# Tuning a minibinder against a cyanobacterial SH3 domain-containing protein

Target, an SH3 domain-containing protein from Cyanobacteriota, possibly just one of its domains: MKRQTLHPFLTTTLATILFGLTATRLLADPISITSDFSAPVTRSGQSGGAVDSNDCGFVPSAPQEVIQVSERMNYLRMSVESEGENPTLLVKGPNGRFCILADSGDGASMSGVWMPGTYEVYVGDEQGQNHQYTLRLSTQQ

Starting binder, 65 residues: MENPKPEIIPFPGGKMIIYPKDGKIHIDVVYNGGLWKTHLDAKKSSEARVRKQAKDFLEFVKSMQ

Folding the sequences together gives this model.
């Protein structure tokens, strides 16, 4: 004979459904820079994105390129050219970032000594447009 | 109009060199035995934009040490 139990007060707990889509960043395959790096590396894609960076134009929410430098590089040139007039190149290193502001037709470029680390690269657009870009890494001028 | 002379800005551990060449404003950082280079379009870049870029570039160069 089953006994009836008193109703516990069922407090409707506000279920905060955390839709934690871990935003798995869809990173491009890393560009590995090692001591035997000698040939230029070229990557292509679309500039710009939805994120207003304030000082580097409109960039995507995830880097288009990831550069893994395994040892000090005495010279590495990074440049971007775009079909648009206003590409930018945002480089986030381990301890800082730099926006390479590009100009109509001349591209954005930086060269010098690169220390070991992981560098995230975003190709932006100052006017919020999307254009084909070509990113180039080289040990040559 | 005369080409401006290179501007040399010393700082502890090195110098910056800002100079016009071939329609660009070049920014060179000499620091800790290294040389870093970038540039801006001369026609599109105010003096304020050049100064900001030079400062930001130096800070990035230092961050890589």
């Amino acid at each position: 004979m089953k006994r009836q139990t008193l109703h516990p007060f069922l407090t409707t707990t506000l279920a905060t459904i955390l839709f934690g889509l871990t935003a798995t960043r869809l990173l491009a395959d890393p560009i590995s820079i090692t001591s035997d790096f000698s040939a230029p590396v070229t990557r292509s894609g679309q500039s710009g994105g939805a994120v207003d960076s304030n000082d580097c134009g409109f960039v995507p929410s995830a880097p288009q390129e990831v550069i893994q430098v395994s040892e000090r590089m005495n010279y590495l040139r990074m440049s971007v050219e775009s079909e648009g007039e206003n590409p930018t190149l945002l480089v986030k290193g381990p301890n800082g970032r730099f926006c390479i502001l590009a100009d109509s037709g001349d591209g954005a470029s930086m060269s010098g000594v690169w220390m070991p680390g992981t560098y995230e690269v975003y190709v932006g657009d100052e006017q919020g447009q999307n254009h084909q870009y070509t990113l180039r890494l080289s040990t040559q001028q | 109009m005369e080409n401006p002379k290179p501007e040399i800005i010393p700082f502890p551990g090195g110098k910056m060199i800002i100079y016009p060449k071939d329609g660009k404003i070049h920014i060179d950082v000499v620091y800790n035995g290294g040389l870093w280079k970038t540039h801006l379009d001369a026609k599109k870049s105010s003096e304020a934009r050049v100064r900001k870029q030079a400062k930001d570039f130096l800070e990035f160069v230092k961050s890589m040490q």

The site spans the target's strand residues G96 to I100 and S109 to G112, plus Y119 and nearby loops carrying the acidic D55, D103 and E126. The binder meets it with its fourth strand (around positions 35 to 41) and its helix (around 49 to 64).

All structures and outcomes here are computed, with no experimental confirmation. Each step mutates the parent sequence, the best binder so far, and is compared with it.

## Step 1: K24E and F60L

Problem: Could you say whether K24E with F60L is favourable for binding?

Solution: No, the prediction is strongly unfavourable. The helix's F60 lies across target V91, G96, R97, F98 and M110, while the smaller leucine reaches only F98 and I100. On the third strand, K24E gives up a contact with target D106. Either loss could matter.

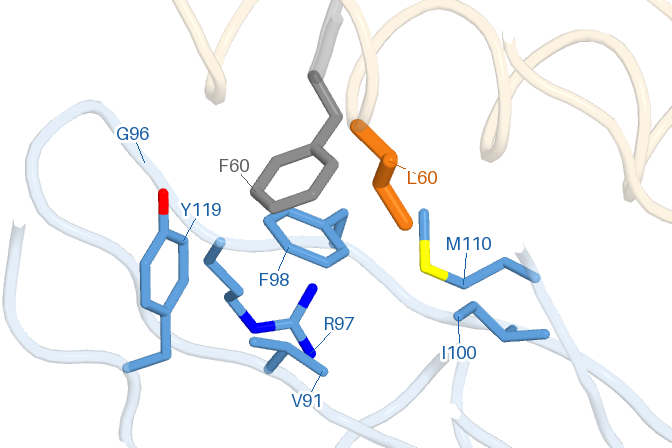
F60L near target F98, I100 and M110, with the old side chain gray, the new one orange and target residues blue. Throughout, dashed lines are the polar contacts of just the one model drawn; only those that persist from model to model count as bonds in the text.

## Step 2: L35D, D56E and M64Q

Problem: Should I worry that L35D, D56E and M64Q might wreck binding?

Solution: No, predicted binding barely moves, and the parent sequence stays. Binder D35 gains a backbone hydrogen bond with target V113, and Q64 trades target Y119 for G93. D56E keeps a negative charge beside the target's D55, so any repulsion presumably persists.

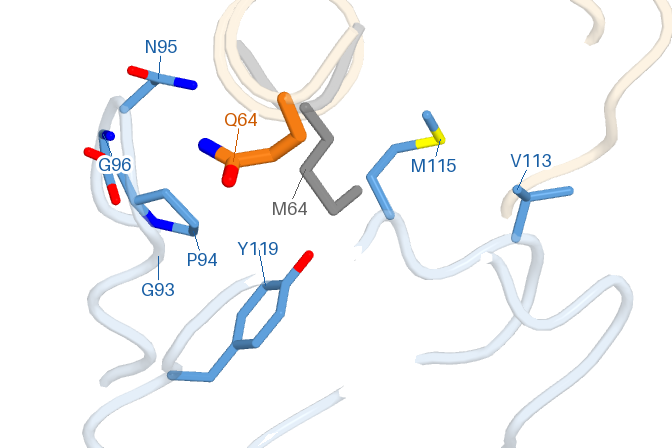
M64Q near target G93 and Y119.

## Step 3: K37D and F57I

Problem: Up, down or flat: how do K37D and F57I affect binding?

Solution: Flat, as modelled, so neither is kept. Binder position 37 still pairs with target S111 through its backbone, which can explain its tolerance of a charge reversal, and aspartate adds a side-chain bond to S111. I57 loses the ring's contact with target F98 and only grazes M110.

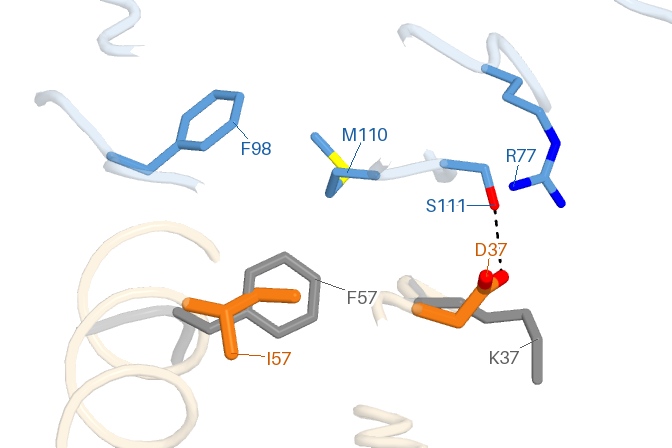
K37D and F57I with target R77, F98, M110 and S111.

## Step 4: Q53R and F60I

Problem: Does the Q53R, F60I variant outperform the parent sequence?

Solution: No, it is predicted to bind far less well. Binder Q53 rests on target F98 and L101 and bonds to the C99 backbone; arginine offers only a bond to the L101 backbone. I60 touches just F98. Reduced coverage of this hydrophobic surface is a plausible cause.

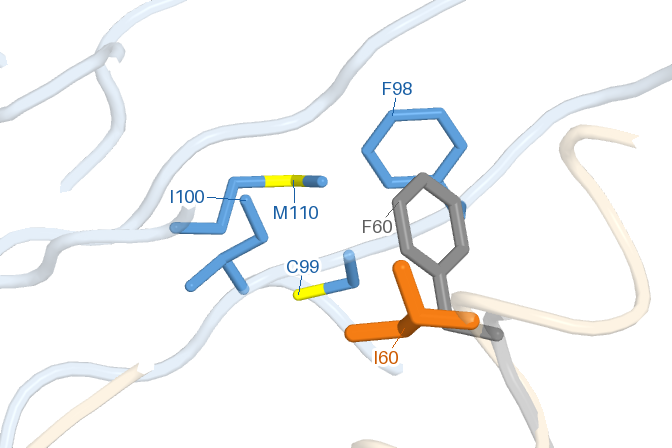
F60I near target F98 and M110, with the old binder laid onto the new pose.

## Step 5: Q53W, S63H and M64W

Problem: Would Q53W, S63H and M64W together be a favourable change?

Solution: No, computed binding falls sharply. Binder W53 keeps the glutamine's partners, H63 loosens the contact with target N95, and W64 extends from target Y119 to K92, G93 and G96. These contacts do not clearly explain the fall, though three larger side chains may be hard to accommodate.

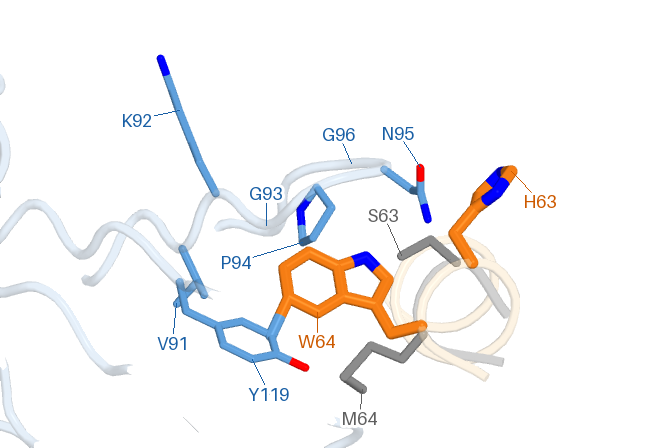
M64W and S63H near target K92, G93, N95, G96 and Y119.

## Step 6: D41S, K44L and F60I

Problem: Is there reason to fear for binding with D41S, K44L and F60I?

Solution: Yes, the prediction is far worse. The mutations remove an acid beside target D103, a loop lysine near target S104 and the ring at binder position 60. The complex cannot be placed reliably, so new contacts offer no explanation. F60I is shared with step 4, which makes it a suspect.

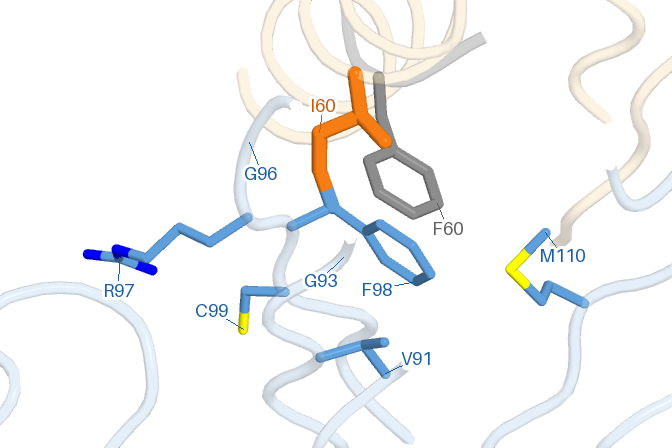
F60I near target V91, G96, F98 and M110.

## Step 7: K37S and D56Y

Problem: Do K37S and D56Y send binding up, down or nowhere?

Solution: Up, by prediction, and this becomes the parent sequence. Binder S37 keeps the backbone pairing with target S111. Y56 replaces an acid near the target's D55 with a ring that lies against D55, C99 and L101 and hydrogen-bonds to the D55 backbone. Binder R49 and Q53 also gain bonds to the backbone of target A102 and L101, respectively. Exchanging repulsion for packing probably helps, although K37S may contribute.

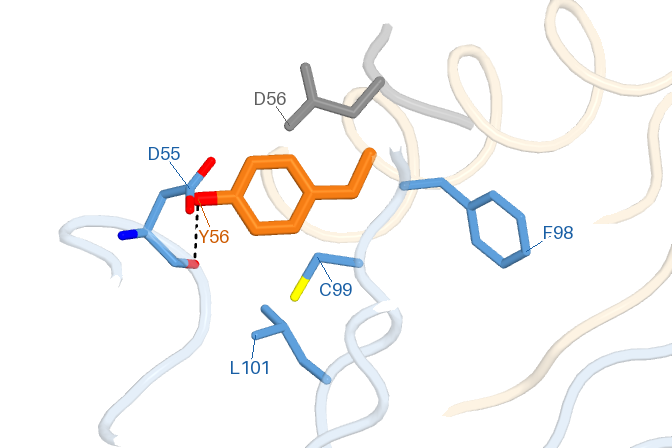
D56Y with target D55, C99 and L101.

## Step 8: H39I and Y56Q

Problem: Does the H39I, Y56Q variant beat the parent sequence?

Solution: No, it trails badly in predicted binding. Binder position 39 remains peripheral. Q56 touches target F98 but loses all the tyrosine's contacts, and the new bonds from binder R49 and Q53 disappear. Simply being uncharged seems insufficient at position 56.

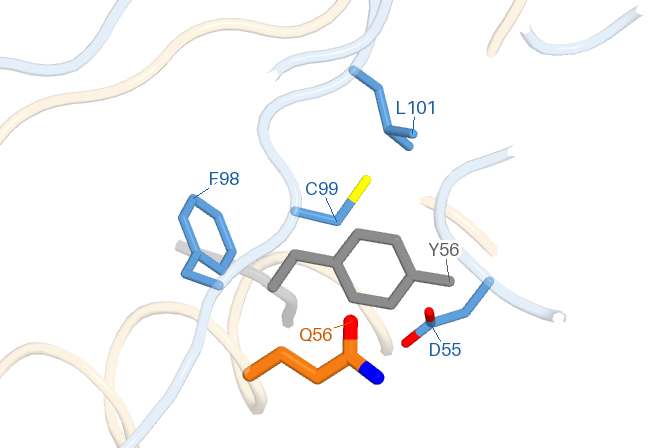
Y56Q with target D55, F98, C99 and L101.

## Step 9: L35Y and D41F

Problem: May I ask whether L35Y with D41F favours binding?

Solution: The computed effect is neutral, so neither is kept. Binder Y35, like leucine, only skims target S111 to V113. F41 retains the contact with target D103, adding a backbone bond there and a contact with D106. A ring may gain little against such an acidic loop.

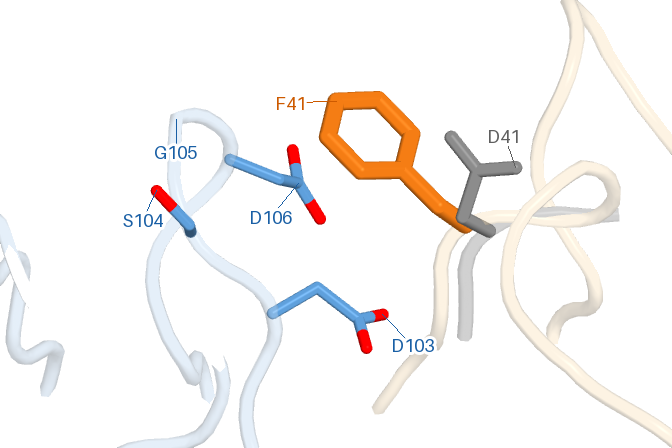
D41F beside target D103 to D106.

## Step 10: W36Y and S63A

Problem: I'm worried W36Y and S63A might spoil binding. Should I be?

Solution: No, they are expected to enhance it, and both enter the parent sequence. Binder Y36 still covers target G112 and V113, though without tryptophan's bond to the V113 backbone. A63 settles against target G96 and F98, which serine only brushed. A small nonpolar group may suit that spot, but the two effects cannot be separated.

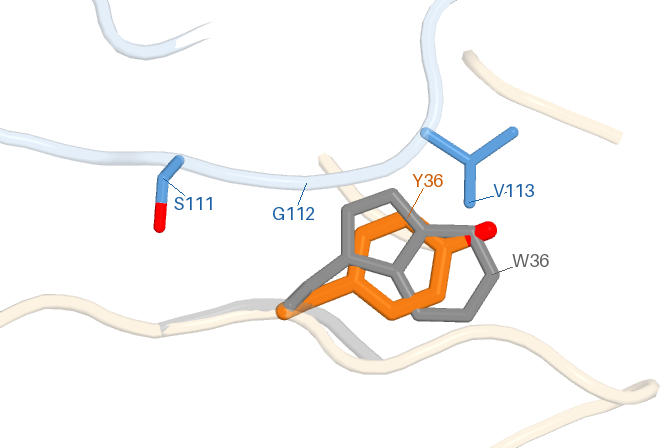
W36Y with target S111, G112 and V113.

## Step 11: Y36F and M64E

Problem: Up, down or flat for Y36F with M64E?

Solution: Down, in the prediction, so both are dropped. Binder F36 keeps the tyrosine's partners. M64, by now nestled against target F98, V113, W114 and Y119, becomes a glutamate that turns to G93 and N95 and bonds to the N95 and G96 backbone. Those bonds may not repay the lost hydrophobic packing.

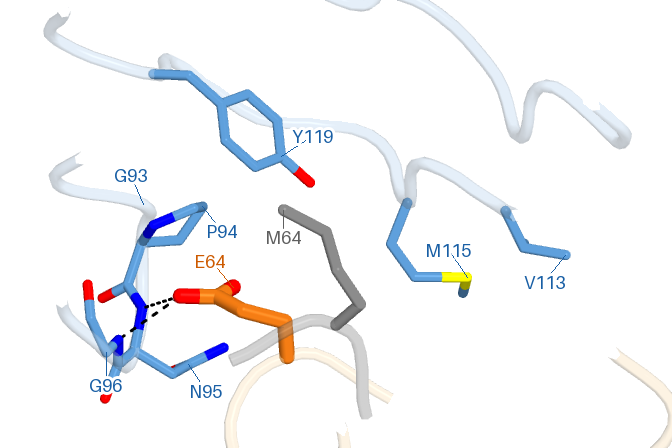
M64E near target G93, N95, G96, V113 and Y119.

## Step 12: P4L, H39S and F60M

Problem: Do P4L, H39S and F60M improve on the parent sequence?

Solution: Yes, modelled binding improves, and all three carry forward. Binder position 4, in a loop, has no lasting target contact, and 39 stays marginal. M60 keeps target F98 and M110, leaves S111, G112 and W114, and gains I100. Flexible, unbranched methionine may fit where leucine and isoleucine did not, though those were tried in an earlier parent sequence with other mutations.

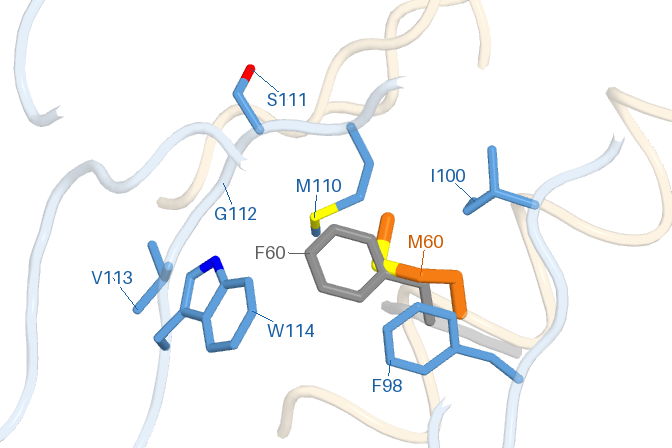
F60M with target F98, I100, M110 and W114.

## Step 13: S37T, Y56N and M64A

Problem: Could you tell me whether S37T, Y56N and M64A are favourable?

Solution: No, predicted binding is much weaker. Binder T37 adds side-chain bonds to target R77 and S111. However, N56 scarcely reaches target C99 and L101, and A64 abandons F98, W114 and Y119. Shrinking two well-packed side chains probably outweighs the added bonds.

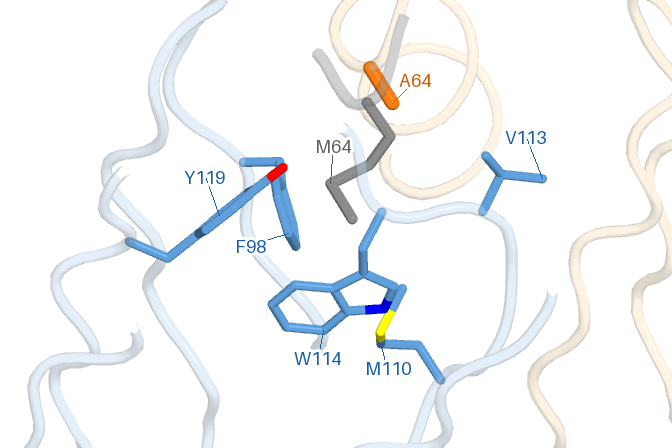
M64A with target F98, W114 and Y119.

## Step 14: L40V and Y56E

Problem: Should I be concerned about L40V with Y56E?

Solution: Yes, binding is predicted to worsen. Binder V40 touches target D103 just as leucine does. E56 keeps target L101 but loses C99 and D55, including the hydrogen bond, making position 56 the likelier cause.

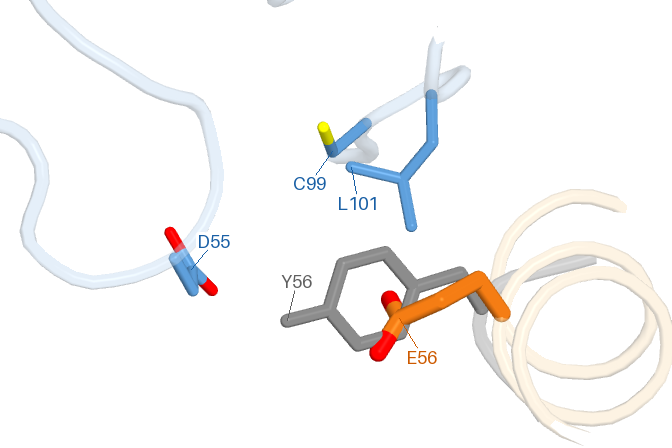
Y56E with target D55, C99 and L101.

## Step 15: L35K, Y36N and E59Y

Problem: Which way do L35K, Y36N and E59Y move binding?

Solution: Down, as computed, so the parent sequence stays. Binder positions 35 and 59 remain at the fringe, while N36 keeps target G112 and V113 and bonds to the V113 backbone. Elsewhere, binder R49 and M60 lose their packing against target L101 and I100, respectively. The mutated residues' own contacts do not explain the decline.

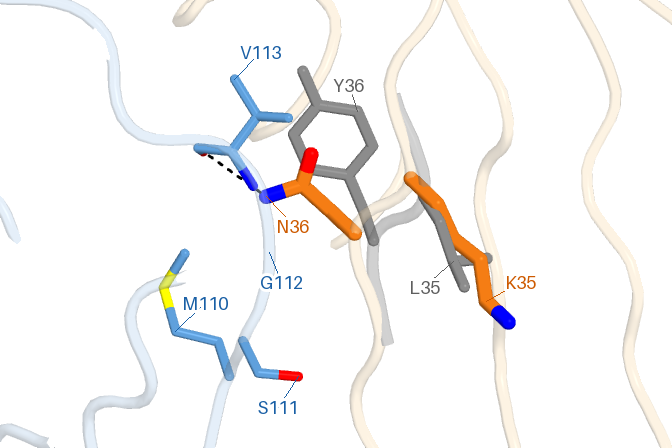
Y36N and L35K beside target S111, G112 and V113.

## Step 16: Y56F and M64A

Problem: Does the Y56F, M64A variant outperform the parent sequence?

Solution: No, it underperforms by a wide predicted margin. Binder F56 preserves the ring's packing but lacks the hydroxyl that bonds to the target's D55 backbone. A64 again loses target F98, W114 and Y119. M64A is shared with step 13, so the hydroxyl's own worth remains uncertain.

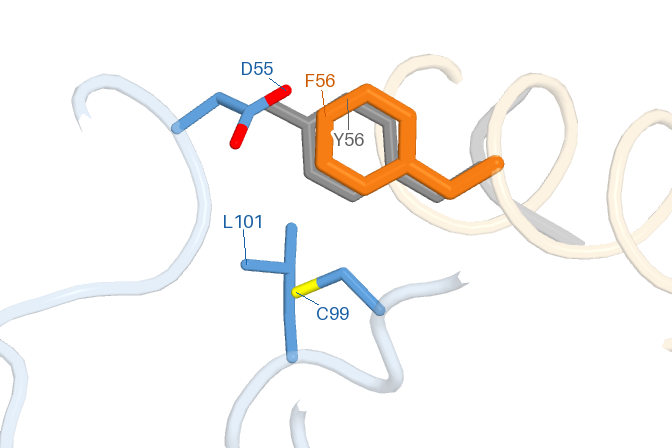
Y56F with target D55, C99 and L101.

## Step 17: S37G and A63V

Problem: Finally, would S37G with A63V favour binding?

Solution: The prediction is neutral, and neither is kept. Binder G37 maintains the backbone pairing with target S111 without any side chain, and V63 sits on target G96 and F98 as alanine does.

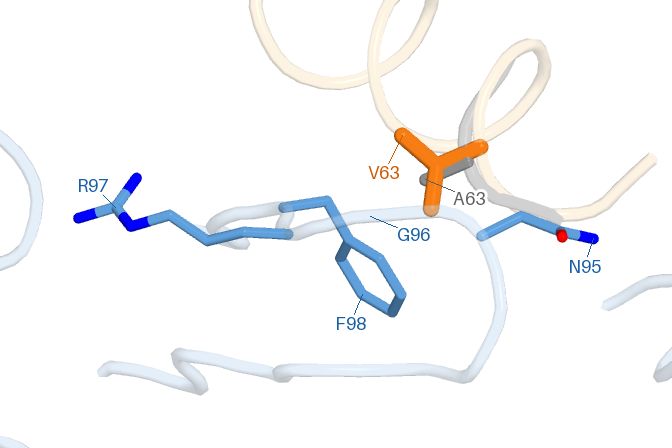
A63V with target G96 and F98.

## The resulting design

The best design comes from step 12 and carries P4L, W36Y, K37S, H39S, D56Y, F60M and S63A. Its interface is modelled with confidence, and its predicted binding is far better than the starting binder's.

Final sequence: MENLKPEIIPFPGGKMIIYPKDGKIHIDVVYNGGLYSTSLDAKKSSEARVRKQAKYFLEMVKAMQ

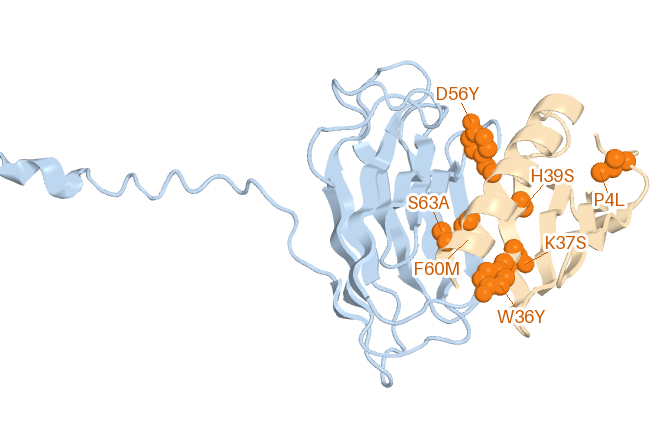
The whole final complex, with the target pale blue, the binder pale orange and side chains that differ from the start as orange spheres.

## What this target wants

Every step combines mutations, so preferences at single positions are inferences. On the binder's helix, the predictions favor tyrosine at 56, against target D55, C99 and L101, and methionine at 60, against F98, I100 and M110. They also favor a small nonpolar residue at 63 and methionine at 64, against target F98, W114 and Y119. Binder Q53 and R49 hold the target's L101 and A102 backbone, and R49 forms a salt bridge with target E126.

On the binder's strand, the predictions favor tyrosine at 36, over target G112 and V113, and backbone pairing from 37 and 41 to target S111 and D103. Side-chain identity seems less important at 35, 37 and 41.

The predictions argue against acids or amides in place of Y56, leucine or isoleucine at 60, and alanine, glutamate or tryptophan at 64. Extra hydrogen bonds do not appear to compensate for lost packing around target F98 and L101.